A tyrosine near the start of the chain stands out on this target, offering a binder both an aromatic face and a hydroxyl. It lies on a helix of a tetratricopeptide repeat protein from Priestia flexa, and the binder is a nanobody.

Target: MIYYLRGYAYTELKEYERAEQELKESVRLDSNFHEGYYYLALLNAELNHVDEAKENVEKALEIEPANKKYQDLQRKLN

Starting nanobody: QVQLVESGGGLVQAGGSLRLSCAASGSISRFNWVGWYRQAPGKQRELVAVIFSDGEKLYADSVEGRSTISSDNAKNTVYLQLSSLKPEDTAVYYCNALKAKKNRGEPHRAYWGQGTQVTVSS

Every structure and binding outcome here is computed, not measured. Numbering runs sequentially along each chain.

That tyrosine is the target's Tyr4, initially met by the binder's CDR3 loop. Each mutant changes the running best, which stays in place unless beaten.

## Mutant 1

In CDR2, phenylalanine 52 goes to tryptophan and tyrosine 59 to phenylalanine. The modelled interaction gets weaker. The larger ring at 52 reaches the same target residues, Leu5 and Arg6, while 59 still only grazes target Leu13. The contacts offer no clear explanation.

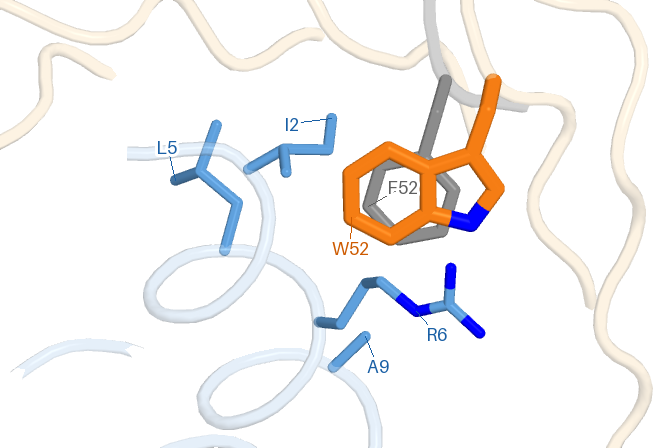
Phenylalanine 52 to tryptophan near target Leu5 and Arg6, with the old side chain gray, the new orange and target residues blue. The close-ups each come from a single predicted structure, whose polar contacts are dashed; a bond that most other predictions lack is treated as absent in the text.

## Mutant 2

Changing asparagine 32 to glycine (CDR1), leucine 58 to asparagine (CDR2) and proline 107 to glycine (CDR3) weakens the modelled interaction. Pro107 lay against target Tyr4, Phe33 and Glu35; glycine keeps only a backbone hydrogen bond to Glu35. Gly32 loosens contact with target Leu5, while Asn58 still meets target Tyr10. Lost packing is a plausible cause.

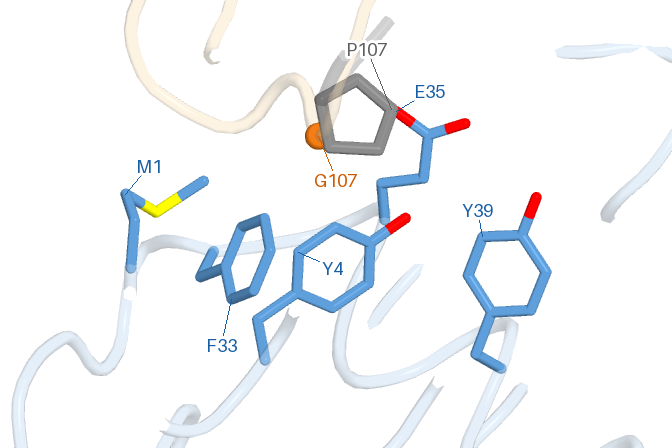
Proline 107 to glycine near target Tyr4, Phe33 and Glu35.

## Mutant 3

With tyrosine 59 to phenylalanine and proline 107 to aspartate, the modelled interaction is weaker. Position 59 remains peripheral, but Asp107 makes no lasting contact. A carboxylate probably suits neither the target's aromatic rings nor its acidic Glu35.

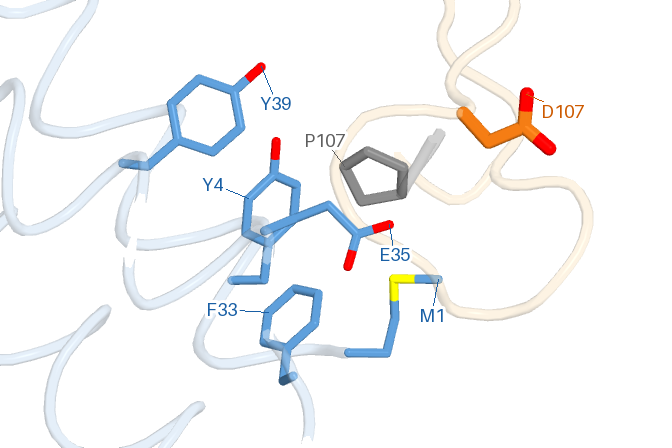
Proline 107 to aspartate near target Tyr4, Phe33 and Glu35.

## Mutant 4

Tyrosine 59 to leucine and proline 107 to tryptophan give a weaker modelled interaction. Leu59 merely brushes the target. Trp107 keeps target Tyr4 but loses Phe33 and Glu35, perhaps fitting awkwardly.

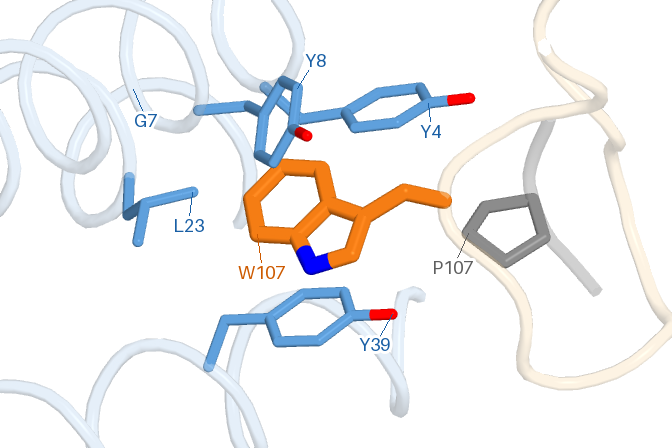
Proline 107 to tryptophan near target Tyr4 and Tyr8, with the old binder laid onto the new pose.

## Mutant 5

Tryptophan 33 to leucine in CDR1 joins alanine 100 to isoleucine and proline 107 to phenylalanine in CDR3. The modelled interaction gets stronger, making this the running best. Phe107 keeps proline's partners and adds target Met1, while Ile100 extends from Met1 to target Tyr4 and Leu5. Leu33 gives up tryptophan's packing on target Tyr8 and Ala9. Broader hydrophobic coverage by CDR3 may outweigh that loss, though no change is isolated.

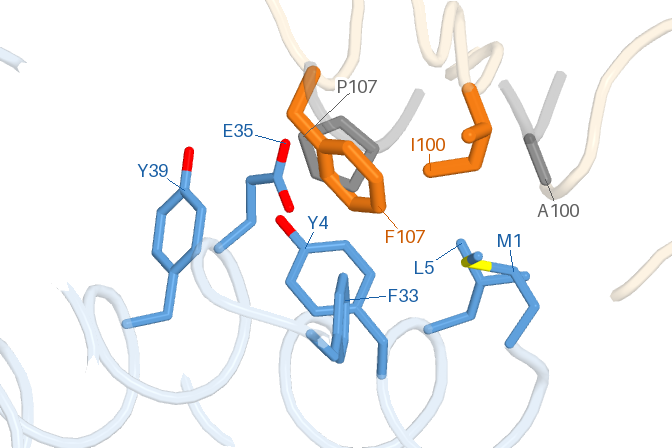
Proline 107 to phenylalanine and alanine 100 to isoleucine near target Met1, Tyr4 and Phe33.

## Mutant 6

After aspartate 54 to histidine (CDR2), tyrosine 59 to tryptophan and phenylalanine 107 to leucine, the modelled interaction is about the same. His54 settles against target Ile2, and Trp59 stays marginal. Leu107 keeps all of phenylalanine's partners, suggesting that aromaticity is optional there.

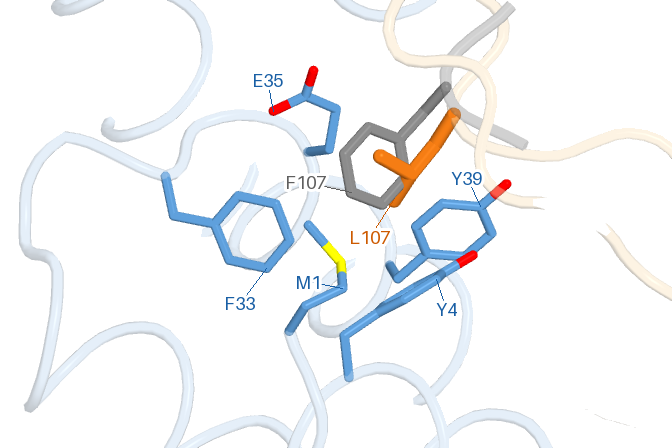
Phenylalanine 107 to leucine near target Met1, Tyr4 and Phe33.

## Mutant 7

Leucine 33 to methionine, phenylalanine 52 to tyrosine and tyrosine 59 to glutamine leave the modelled interaction weaker. Met33 gains packing on target Tyr8, and Gln59 hardly touches. Tyr52 trades target Ala9 for Ile2 and hydrogen-bonds to the backbone of Leu5. Added contacts evidently guarantee nothing, and the cause is unclear.

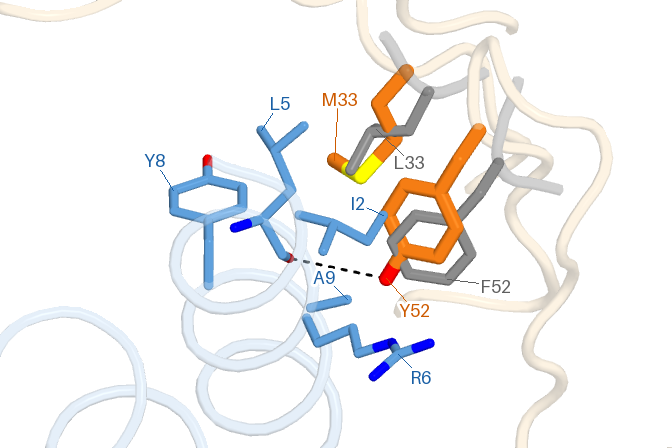
Phenylalanine 52 to tyrosine and leucine 33 to methionine near target Leu5, Arg6 and Tyr8.

## Mutant 8

Leucine 58 to tyrosine, alone, makes the modelled interaction much weaker. Both side chains rest on target Tyr10, so the contacts don't explain the drop. The longer, rigid ring may fit this spot poorly.

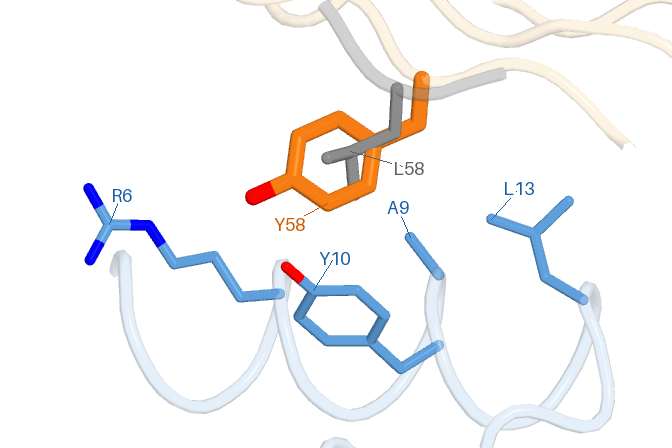
Leucine 58 to tyrosine near target Tyr10 and Leu13.

## Mutant 9

Tyrosine 59 to phenylalanine, now by itself, leaves the modelled interaction essentially unchanged. Either ring only skims target Leu13 and Glu15. That points toward the accompanying changes as the trouble in mutants 1 and 3.

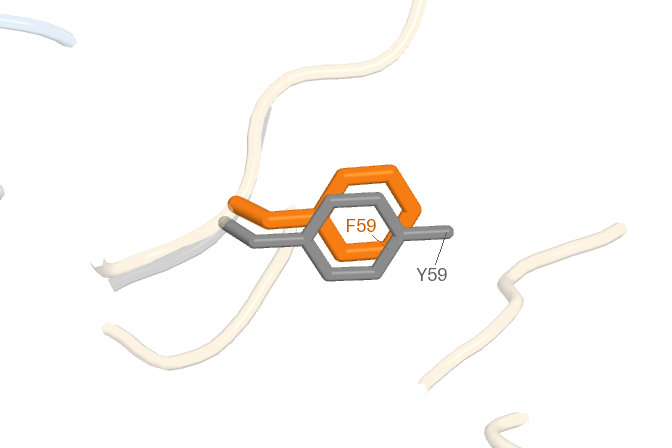
Tyrosine 59 to phenylalanine, with no target residue close enough to draw.

## Mutant 10

Pairing leucine 58 to tyrosine with phenylalanine 107 to arginine yields a far weaker modelled interaction. The binder can no longer be placed reliably. Arginine brings charge to a largely hydrophobic patch, but Tyr58 was already costly alone, so arginine's share is unknown.

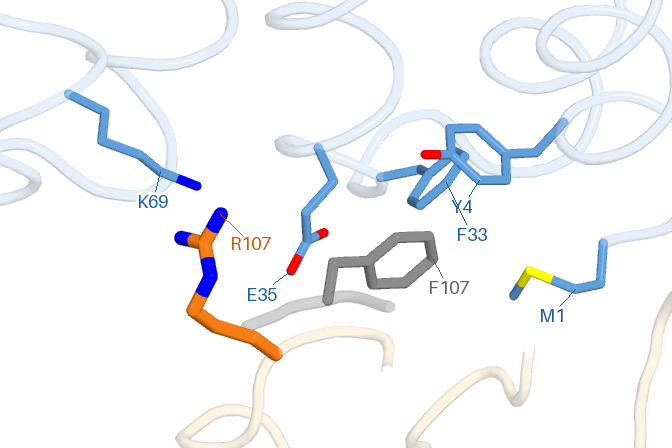
Phenylalanine 107 to arginine near target Tyr4, Phe33 and Glu35, laid onto the earlier pose.

## Mutant 11

When glutamate 56 goes to serine in CDR2, the modelled interaction holds about level. The salt bridge to target Arg6 disappears, and serine just brushes target Ile2. The charge pair may add little, perhaps because water competes for both partners.

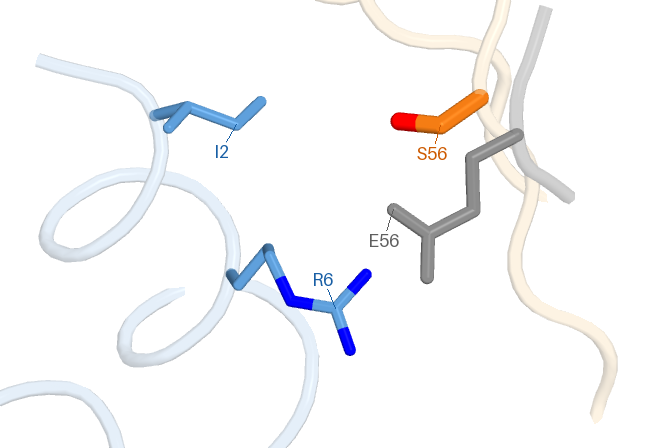
Glutamate 56 to serine near target Ile2 and Arg6.

## Mutant 12

Leucine 58 to tryptophan sharply weakens the modelled interaction. Where leucine sat against target Tyr10, tryptophan leaves no trustworthy pose to inspect. Together with the tyrosine result, this suggests little room for large rings.

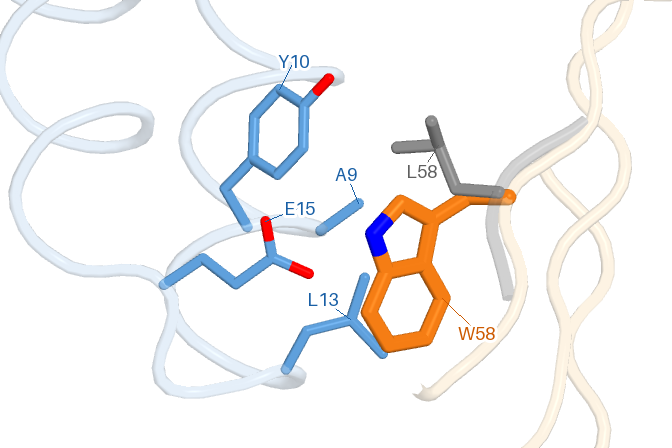
Leucine 58 to tryptophan near target Tyr10 and Leu13, laid onto the earlier pose.

## Mutant 13

Aspartate 54 to asparagine and histidine 108 to methionine (CDR3) strengthen the modelled interaction, and both enter the running best. Position 54 still only grazes target Ile2. His108 hydrogen-bonded to target Tyr4 and lay against Tyr8 and Tyr39; Met108 packs against Tyr4 and Tyr8. A flexible, nonpolar side chain may suit those rings better, although the changes are not separated.

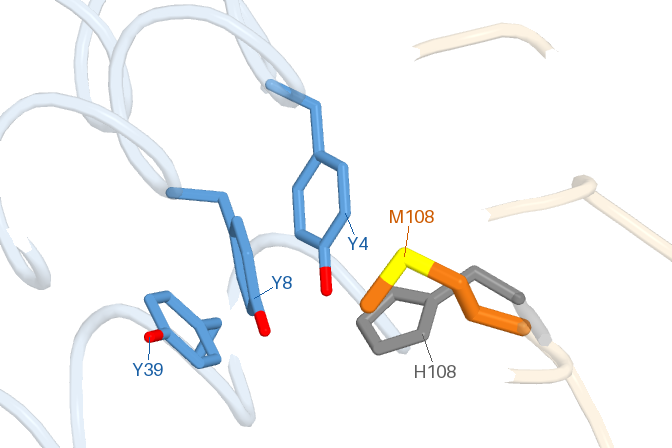
Histidine 108 to methionine near target Tyr4, Tyr8 and Tyr39.

## Mutant 14

In CDR3, isoleucine 100 to leucine and lysine 102 to arginine make little difference to the modelled interaction. Leu100 covers target Met1 and Leu5 as its isomer did. Arg102 newly reaches Met1, without evident benefit.

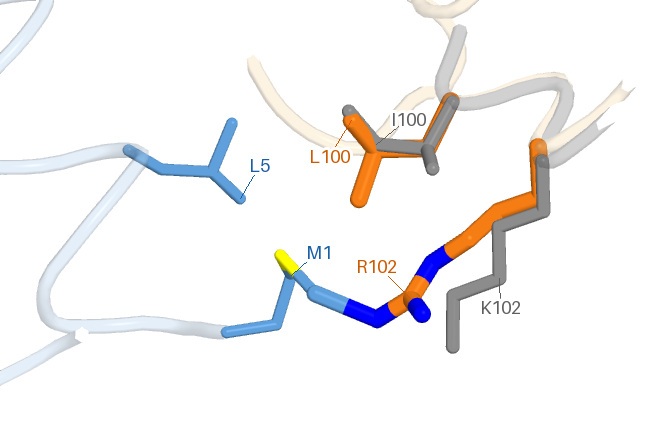
Isoleucine 100 to leucine and lysine 102 to arginine near target Met1 and Leu5.

## Mutant 15

The changes are asparagine 54 to aspartate, leucine 58 to isoleucine and phenylalanine 107 to tryptophan, and the modelled interaction weakens. Asp54 remains at the fringe, and Trp107 keeps phenylalanine's partners. Ile58 retains target Tyr10 but loses Leu13, so its different branching may contribute.

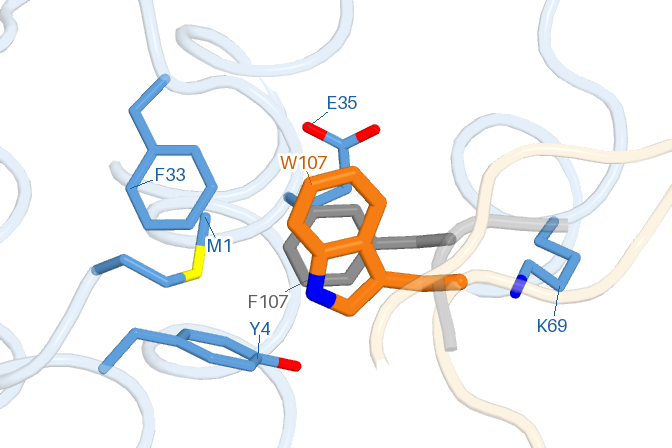
Phenylalanine 107 to tryptophan near target Met1, Tyr4 and Phe33.

## Mutant 16

A weaker modelled interaction follows leucine 33 to glycine with phenylalanine 107 to tyrosine. Position 33 has no stable contact before or after, while Tyr107 loses target Met1. The added hydroxyl may be unwelcome, or glycine may loosen CDR1.

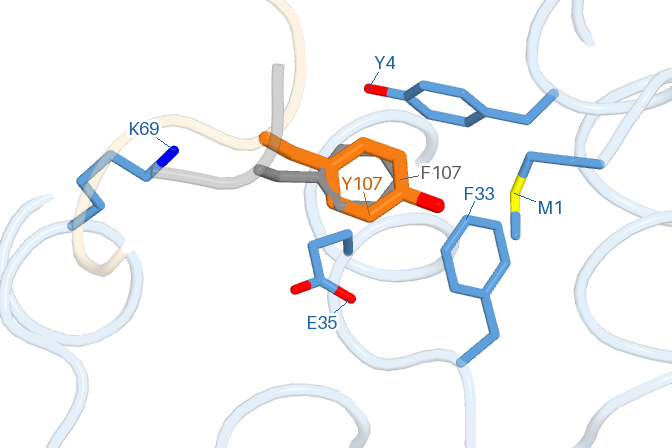
Phenylalanine 107 to tyrosine near target Met1, Tyr4 and Phe33.

## Mutant 17

With alanine 110 to phenylalanine in CDR3, the modelled interaction grows stronger, and the change joins the running best. Alanine had no lasting contact, whereas the ring reaches target Tyr8. Binder Met108 also picks up target Tyr39. This lone change earns the credit, probably by burying more aromatic surface.

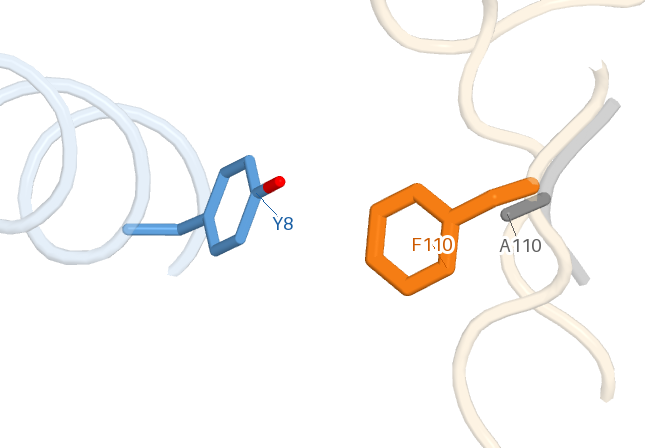
Alanine 110 to phenylalanine beside target Tyr8.

## Mutant 18

Phenylalanine 107 to asparagine and methionine 108 to isoleucine leave the modelled interaction far weaker. Small, polar Asn107 loses its hold on the target. Ile108 keeps target Tyr4 but exchanges Tyr8 and Tyr39 for Glu35. Much of CDR3's hydrophobic packing goes, which likely explains the fall.

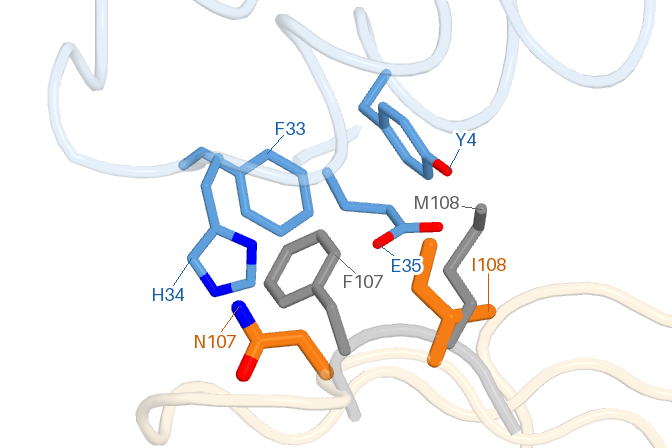
Phenylalanine 107 to asparagine and methionine 108 to isoleucine near target Tyr4 and Phe33, with the old binder laid onto the new pose.

## What this target wants

The overall best is mutant 17, carrying Leu33, Asn54, Ile100, Phe107, Met108 and Phe110. Its modelled interaction is far stronger than the starting design's, with a confidently predicted interface.

Final nanobody: QVQLVESGGGLVQAGGSLRLSCAASGSISRFNLVGWYRQAPGKQRELVAVIFSNGEKLYADSVEGRSTISSDNAKNTVYLQLSSLKPEDTAVYYCNALKIKKNRGEFMRFYWGQGTQVTVSS

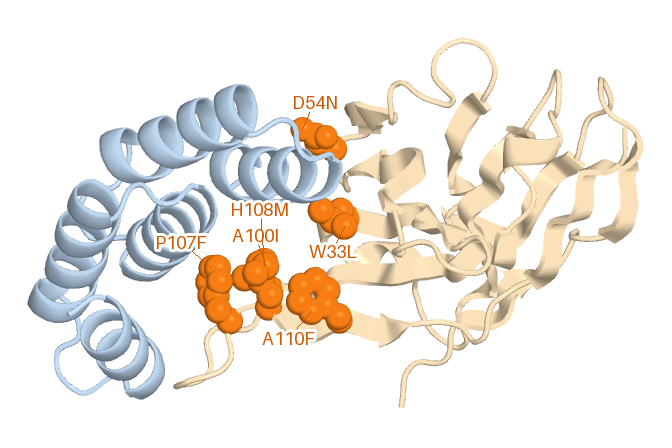
The final complex, with the target pale blue, the binder pale orange and changed side chains as orange spheres.

The predictions favor hydrophobic CDR3 side chains around the target's tyrosines. That means phenylalanine or possibly leucine at 107, against target Met1, Tyr4, Phe33 and Glu35; methionine at 108, among target Tyr4, Tyr8 and Tyr39; and phenylalanine at 110, on Tyr8. Isoleucine or leucine at 100 covers target Met1 and Leu5.

In CDR2, they favor keeping Phe52 against target Leu5 and Arg6, and Leu58 against target Tyr10. The binder's Tyr59 hydroxyl and Glu56 salt bridge look dispensable. Its framework contacts, Tyr37 with target Glu12 and Leu47 with Glu12 and Leu13, remain untested.

Above all, the predictions argue against large rings at 58. Mutants with tryptophan or tyrosine at 52, or with glycine, polar residues or rings larger than phenylalanine at 107, also have weaker modelled interactions, though always alongside other changes.